The target was a heat shock protein of the Hsp20 family from Lentisphaera.

Target sequence: MKHKVQPLVDIVDSAENFYLYFDLPGVNESDLDVGVEGHVLSVQAKQLIGDPDKPETYREKNYECHYELGETIDVEKIKAKLDQGVLKLDLPKIAKKGPSKIKIDVA

Starting antibody Fv, with heavy (HC) and light (LC) chains each numbered sequentially: VH: QVQLQQSGAELVKPGASVKLSCKASGYDFTEYVMHWVKQRPGQGLEWIGEILVLLVPTNYNQIFEGKATLTVDKSSTTAYLQLSSLTSEDSAVYYCARRELDIGAMAYWGQGTSVTVSS VL: DIVMTQSPSSLTVTAGEKVTMTCKSSQSIISRFNGKDELTWYQQIPGQPPKLLIYWASDRHSGVPDRFTGSGSGTDFTLTISSVQAEDLAVYYCQNSYRGLVTFGVGTKLELK

Structure prediction before any mutation:
């Protein structure tokens, strides 16, 4: 039975975006699956650890995590990039309407 | 104005569990990371983990995995810290603290909840 | 796994004196996102929760008196109080948040004569 591990996530936030960084050294794009269904973000990755020529040191580490994204995340605009063992996710917030002045009618 | 109101002091027995609360008000609870920090009597600060309502679950300090569970209740704007299998090492003050947007620092802190584990 | 080493462990000074304390990280804590040092200073007055003083090594938080100055970069950081006041009696903690992990130094205790 494979153990599924929750990776640490470096969260960087701003007024417009959340950015998530996952350290996944040794994970190739073919071993990485990032998807969104509804408001559930899924990250699945297979990391090979150790020397495959030395079986006693060799193992697979399987990451699987599911994040329930809040309603203010624009799931249609999520972007993912894997670069040098770092998975970066851009999670744009739904654009807030600019400041609106509410007119006050005075009787 | 931002307020973090923590639950009252707890006196508990070894081996039990306790659930501490941090009621947030004065801001959009769903947009800010909440941290939890432990401080044993006369000791320094120790980070337990963080949680974001919009991205659950989030990060734990490895030494608290299996000890601490962070949860949130969006409808009551309350963050929770559950501590399991309590020992005397868990006697401490526990703080919740909100991370600020853009700067990433903990600018707003609750008043702390004292937990005493005694037989 | 980043160790934050603070020194000295305590200081006893006279009000009005300049105080310098240091914080050293076991490795660089420069943010991968914006290139700033992820180093934060907190003040904790006895019986109170910590209070944010300095973020990004040198940026003073709103309402913090300008006698508090953060400096340094990379692995070596300094908090300076240019003229210590009676209300500055506290423990000062540095904190890193590199790669989403938070660790604190053990603190520097400031006492007044």
């Amino acid at each position: 039975m494979k153990h599924k591990v929750q990776p640490l996530v470096d969260i960087v936030d701003s007024a417009e975006n959340f950015y998530l960084y996952f350290d996944l050294p040794g994970v190739n794009e073919s071993d990485l699956d990032v998807g969104v269904e509804g408001h559930v973000l899924s990250v699945q990755a297979k990391q090979l650890i150790g020397d495959p020529d030395k079986p006693e040191t060799y193992r697979e580490k399987n990451y699987e995590c599911h994040y329930e994204l809040g309603e203010t995340i624009d799931v249609e605009k999520i972007k993912a990039k894997l670069d040098q063992g770092v998975l970066k996710l851009d999670l744009p917030k739904i654009a807030k309407k600019g400041p609106s002045k509410i007119k006050i009618d005075v009787a | 104005q931002v307020q973090l109101q923590q639950s009252g002091a707890e006196l508990v027995k070894p081996g039990a569990s306790v659930k501490l609360s941090c009621k947030a008000s004065g801001y959009d609870f769903t947009e800010y990371v909440m941290h939890w920090v432990k401080q044993r009597p006369g000791q320094g600060l120790e980070w337990i983990g963080e949680i974001l309502v919009l991205l659950v679950p989030t990060n734990y300090n490895q030494i608290f995995e299996g000890k601490a569970t962070l949860t949130v209740d969006k409808s009551s704007t309350t963050a929770y810290l559950q501590l399991s299998s309590l020992t005397s090492e868990d006697s401490a003050v526990y703080y919740c603290a909100r991370r600020e947007l853009d700067i990433g620092a903990m600018a707003y802190w609750g008043q702390g909840t004292s937990v005493t584990v005694s037989s | 796994d980043i160790v934050m080493t603070q020194s000295p462990s305590s200081l006893t000074v006279t009000a009005g004196e300049k105080v310098t304390m240091t914080c050293k990280s076991s490795q660089s804590i420069i943010s991968r996102f914006n290139g700033k040092d992820e180093l934060t200073w907190y003040q904790q007055i006895p019986g109170q929760p910590p209070k944010l003083l300095i973020y990004w090594a040198s940026d003073r938080h709103s309402g913090v008196p300008d006698r508090f100055t953060g400096s340094g970069s990379g692995t070596d950081f300094t908090l300076t109080i240019s003229s210590v006041q009676a209300e500055d009696l506290a423990v000062y903690y540095c904190q890193n948040s590199y790669r989403g992990l938070v660790t604190f130094g053990v603190g520097t205790k400031l006492e007044l004569k």

All structures and outcomes described here were computed, and none was tested experimentally.

## LC Arg32 to Lys

LC Arg32, in CDR-L1, formed salt bridges with target Asp10 and Asp23. Engineered into the parent sequence, the Lys mutation loosened predicted binding, and no reliable pose emerged. Lys kept the charge, so bridging both aspartates may have required arginine's longer reach and broad guanidinium group.

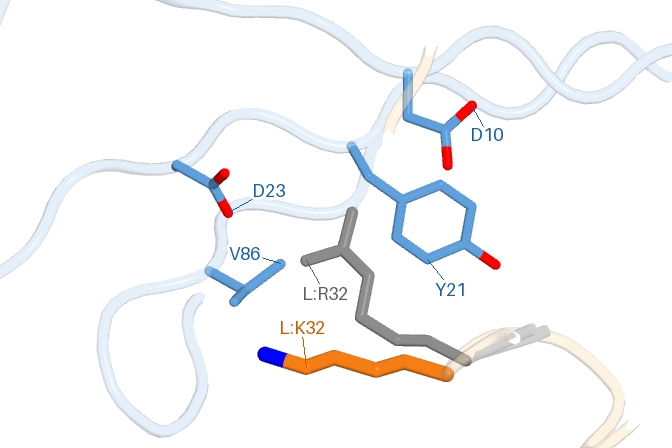
LC Arg32 (gray) to Lys (orange), with target Asp10, Tyr21, Asp23 and Val86 in blue. Here and below, any dashes link polar atoms that lie close in one sampled model; the description keeps to bonds found in a majority of the models.

## HC Thr58 to Gln

HC Thr58, in CDR-H2, rested against target Ile11. Binding was modelled for Gln at this position, and the mutation helped. Gln58 made no consistent contact with the target, leaving the gain unexplained. This variant became the parent sequence.

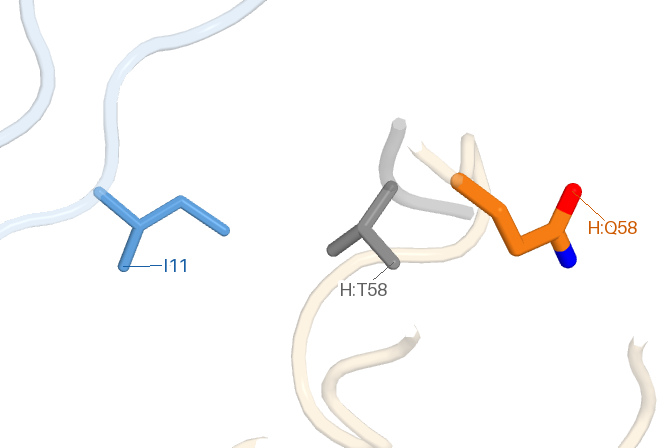
HC Thr58 to Gln, with target Ile11.

## HC Val56 to Leu

HC Val56, in CDR-H2, grazed target His66 and Tyr67. With Leu in its place, predicted binding held steady. Leu56 only brushed Tyr67, suggesting that the extra carbon found little to bury. The parent sequence kept Val.

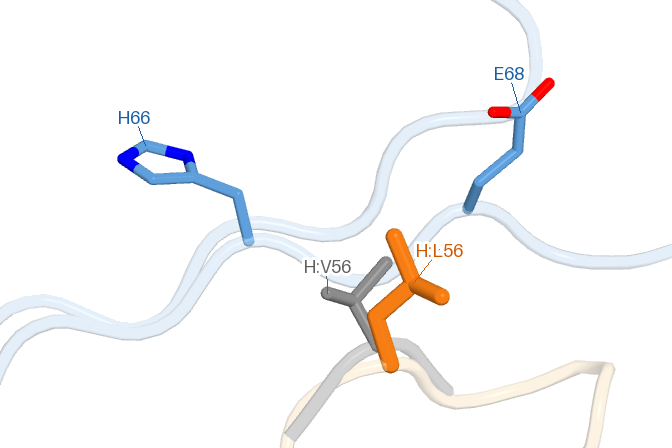
HC Val56 to Leu, with target His66 and Glu68.

## LC Gly100 to Arg

The backbone of LC Gly100, in CDR-L3, hydrogen-bonded to target Asp10. For the Arg variant, binding was expected to deteriorate. Arg100 lay against target Asp10 and Ile11 and bonded to the Val9 backbone, but the original hydrogen bond disappeared, as did HC Asn59's contacts with target Leu8 and Val9. The large side chain apparently displaced useful interactions, and Gly stayed.

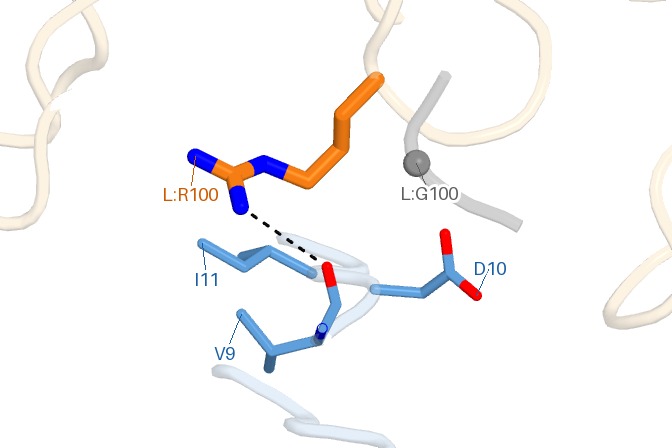
LC Gly100 to Arg, with target Val9, Asp10 and Ile11.

## LC Arg99 to Glu

LC Arg99, in CDR-L3, made a salt bridge with target Asp23. Introducing Glu into the parent sequence greatly loosened predicted binding. The variant had no dependable pose, plausibly because it gave up the salt bridge and brought negative charge to an acidic patch.

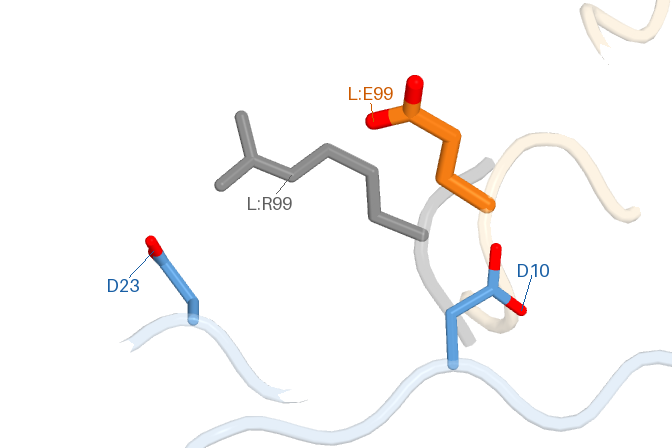
LC Arg99 to Glu, with target Asp10 and Asp23.

## HC Glu100 to Lys

HC Glu100, in CDR-H3, made only glancing contact with target Asp13. Lys was evaluated here and hurt predicted binding. Despite its complementary charge, it stayed just as marginal to Asp13. Elsewhere, contacts were both gained and lost, offering no clear explanation, and Glu was retained.

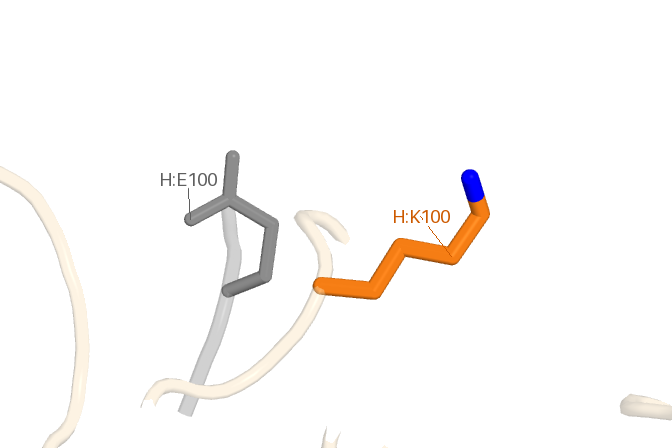
HC Glu100 to Lys, with no target residue near enough to be drawn.

## HC Val33 to Ile

HC Val33, in CDR-H1, lightly touched target Ile11 and Asp13. The computed verdict on its mutation to Ile was no real change in binding. Ile33 packed against target Ile11, so one more carbon seemed to fit without adding much. The parent sequence was unchanged.

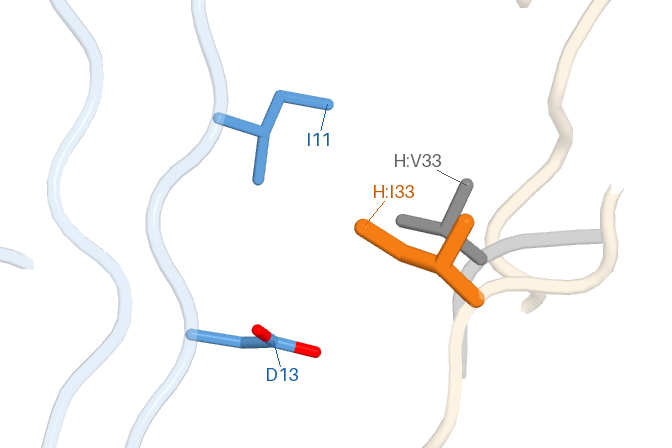
HC Val33 to Ile, with target Ile11 and Asp13.

## LC Arg99 to Ile

LC Arg99, the salt-bridge partner of target Asp23, was next mutated to Ile. Predicted binding deteriorated sharply, and the complex could not be placed with confidence. Since a neutral residue fared badly too, repulsion alone was unlikely to explain the Glu result. Losing arginine was the common factor.

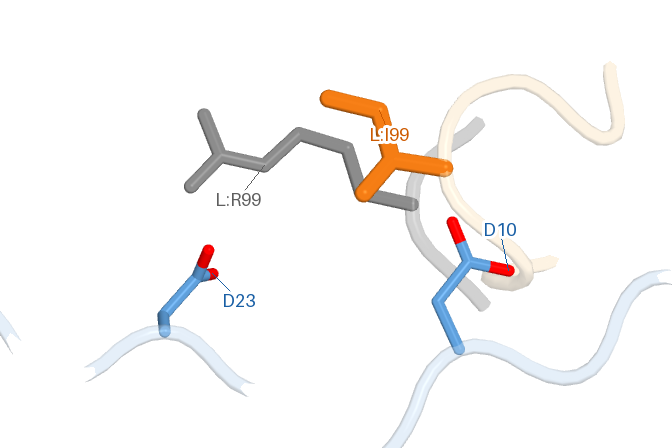
LC Arg99 to Ile, with target Asp10 and Asp23.

## HC Pro57 to Ile

HC Pro57, in CDR-H2, lay against target Gln6 and Tyr67. Built into the parent sequence, the Ile mutation tightened modelled binding. Ile57 reached target Val9, Ile11 and Leu20 while keeping Tyr67, and HC Leu55 gained contact with target Leu69. The branched side chain probably filled a hydrophobic patch that proline's compact ring could not. The mutation was carried forward.

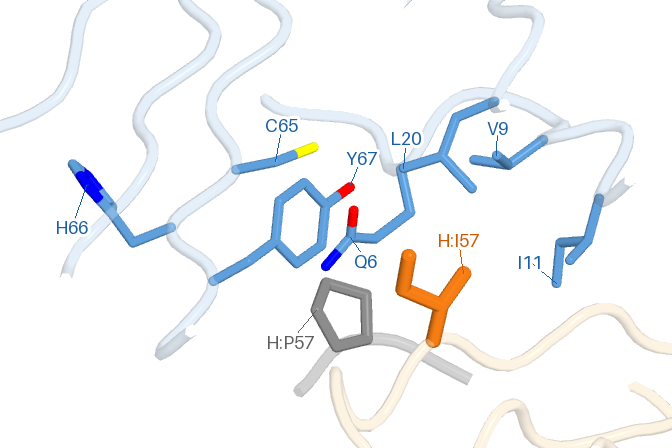
HC Pro57 to Ile, with target Gln6, Val9, Ile11, Leu20 and Tyr67.

## HC Arg99 to Trp

HC Arg99, in CDR-H3, hydrogen-bonded to the backbone of target Ile11 and formed a salt bridge with Asp13. Trp was evaluated in its place and severely hurt predicted binding. No trustworthy pose was found. A bulky, neutral ring presumably could not replace a flexible cation serving two polar partners.

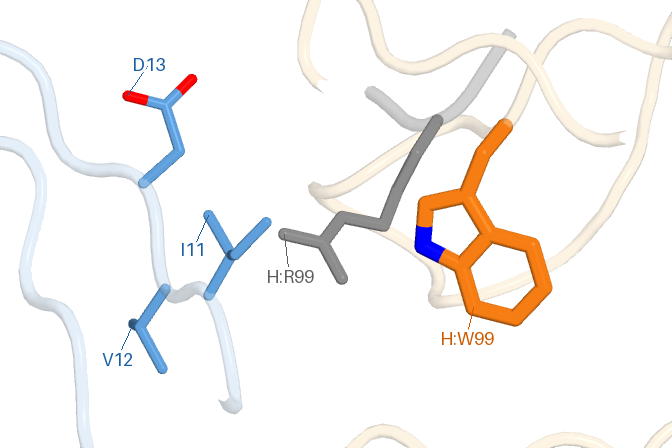
HC Arg99 to Trp, with target Ile11, Val12 and Asp13.

## HC Ile57 to Val

HC Ile57 contacted target Val9, Ile11, Leu20 and Tyr67. When it was shortened to Val, predicted binding worsened. Val57 kept the other partners but missed Leu20, suggesting that isoleucine's extra carbon mattered for filling the patch. Ile remained.

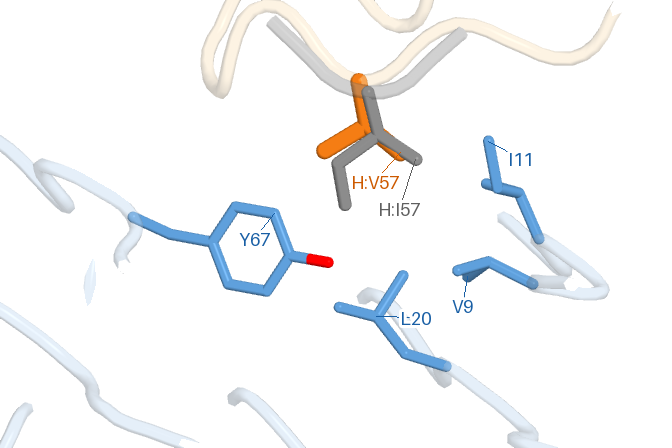
HC Ile57 to Val, with target Val9, Ile11, Leu20 and Tyr67.

## HC Leu52 to Tyr

HC Leu52, in CDR-H2, nestled against target Ile11 and Phe18. For the Tyr variant, computed binding deteriorated greatly. Tyr52 touched the same residues, while LC Phe33 lost target Tyr19. These contacts hardly explained so large a drop, though a bigger ring with a polar hydroxyl may have suited the hydrophobic site poorly.

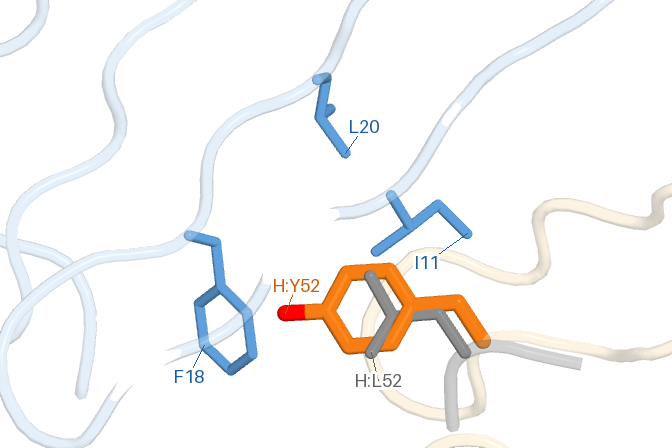
HC Leu52 to Tyr, with target Ile11, Phe18 and Leu20.

## LC Arg32 to Phe

Besides bridging target Asp10 and Asp23, LC Arg32 leaned on target Tyr21. Placed in the parent sequence, Phe loosened predicted binding. It made no lasting target contact, even with that aromatic neighbor available. Together with the Lys variant, this suggested a need for both arginine's charge and its shape.

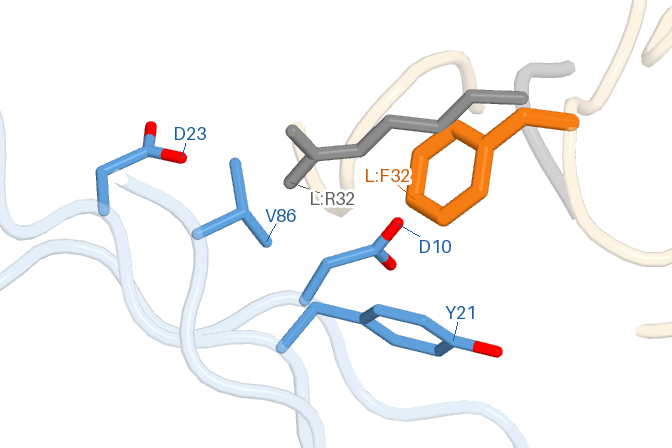
LC Arg32 to Phe, with target Asp10, Tyr21, Asp23 and Val86.

## HC Asp102 to Tyr

HC Asp102, in CDR-H3, shared a backbone-to-backbone hydrogen bond with target Asp13 and touched Ser14. Binding was modelled for Tyr, which hurt it. The backbone bond survived, but the Ser14 contact was lost, as was that between LC Phe33 and target Tyr19. The smaller Asp perhaps fitted better beside this target loop, and it was kept.

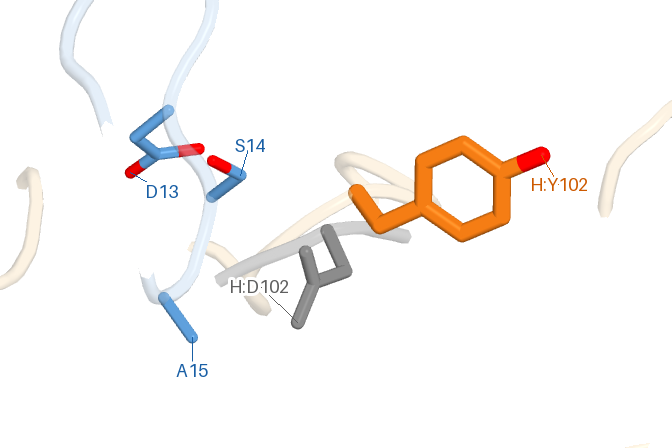
HC Asp102 to Tyr, with target Asp13, Ser14 and Ala15.

## LC Phe33 to His

LC Phe33, in CDR-L1, packed against target Val12, Tyr19 and Tyr21. With His substituted, predicted binding improved. His33 kept these partners and added a hydrogen bond to Tyr21, while LC Arg32 gained packing against target Asp10. The imidazole likely helped by combining a flat ring with a polar nitrogen. This variant became the parent sequence.

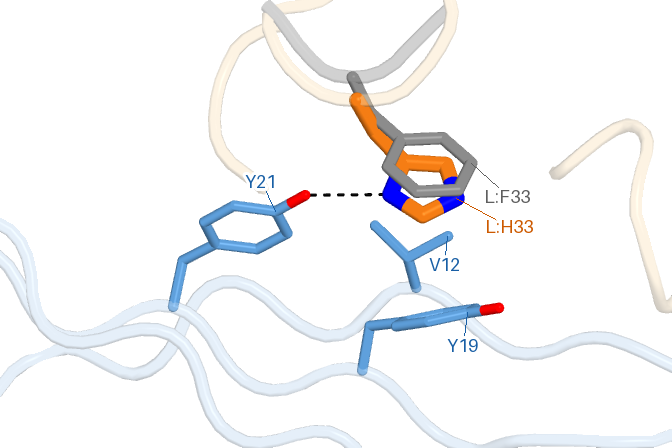
LC Phe33 to His, with target Val12, Tyr19 and Tyr21.

## LC Leu101 to Val

LC Leu101, in CDR-L3, sat against target Leu8. For the Val variant, binding was expected to persist essentially unchanged. Val101 also reached Leu8, so either aliphatic side chain appeared sufficient. The parent sequence kept Leu.

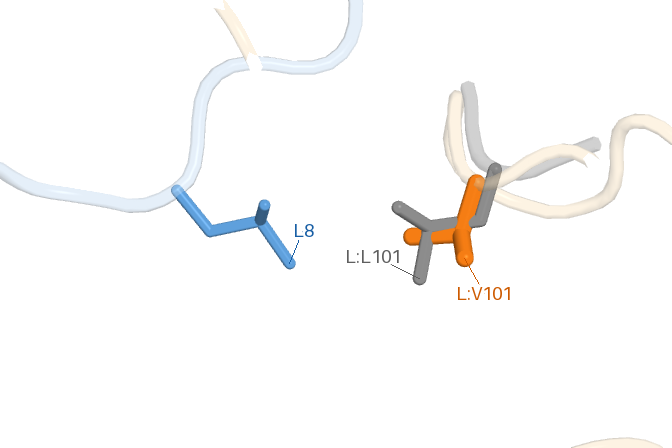
LC Leu101 to Val, with target Leu8.

## HC Val33 to Tyr

HC Val33 still only skimmed target Ile11 and Asp13. Engineered into the parent sequence, the Tyr mutation drastically loosened predicted binding and left the pose uncertain. Given that Ile had been tolerated, the site probably had room for an extra carbon but not for an aromatic ring.

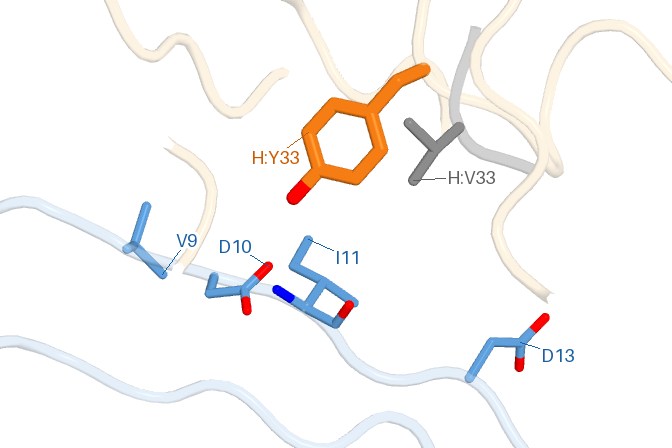
HC Val33 to Tyr, with target Val9, Asp10, Ile11 and Asp13.

## HC Ile57 to Pro

HC Ile57, lodged among target Val9, Ile11, Leu20 and Tyr67, was returned to Pro. Binding was computed for this reversion, which hurt it. Pro57 retained only Tyr67, and HC Leu52 lost target Ile11 amid other shifts. This supported the inference that Ile filled the patch best of the residues tried, and it stayed.

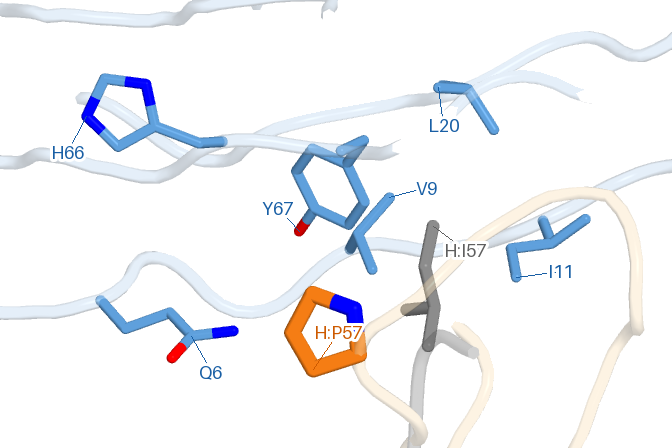
HC Ile57 to Pro, with target Gln6, Val9, Ile11, Leu20 and Tyr67.

## The resulting design

The best design carried HC Pro57 to Ile, HC Thr58 to Gln and LC Phe33 to His. It was predicted to bind far better than the starting antibody, with a confidently modelled interface.

Final sequence: VH: QVQLQQSGAELVKPGASVKLSCKASGYDFTEYVMHWVKQRPGQGLEWIGEILVLLVIQNYNQIFEGKATLTVDKSSTTAYLQLSSLTSEDSAVYYCARRELDIGAMAYWGQGTSVTVSS VL: DIVMTQSPSSLTVTAGEKVTMTCKSSQSIISRHNGKDELTWYQQIPGQPPKLLIYWASDRHSGVPDRFTGSGSGTDFTLTISSVQAEDLAVYYCQNSYRGLVTFGVGTKLELK

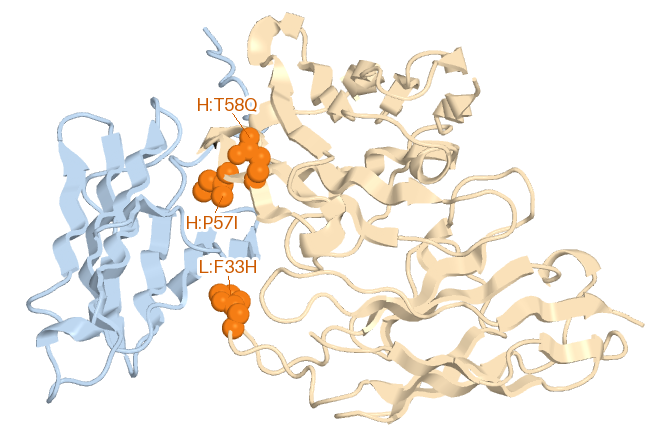
The whole final complex, with the target in pale blue, the binder in pale orange and the mutated side chains as orange spheres.

## What the predictions favored

The target's hydrophobic surface at Val9, Ile11, Phe18, Leu20 and Tyr67 favored aliphatic side chains of the right size: Ile at HC position 57 and Leu at HC position 52. Gln was preferred to Thr at HC position 58, for unclear reasons.

Its acidic residues favored arginines, with LC Arg32 bridging Asp10 and Asp23, and HC Arg99 engaging Asp13 and the Ile11 backbone. LC Arg99 also resisted replacement, although its salt bridge to Asp23 was not among the final model's contacts. Target Val12, Tyr19 and Tyr21 favored a ring able to hydrogen-bond, as in LC His33. LC Gly100 and HC Asp102 supplied backbone hydrogen bonds to target Asp10 and Asp13, and both were better left small.

Conservative aliphatic swaps at HC positions 33 and 56 and LC position 101 made little difference. The predictions argued against replacing any of these arginines, shortening HC Ile57, placing Tyr at HC position 33, 52 or 102, or adding positive charge at LC or HC position 100 simply because an aspartate lay nearby.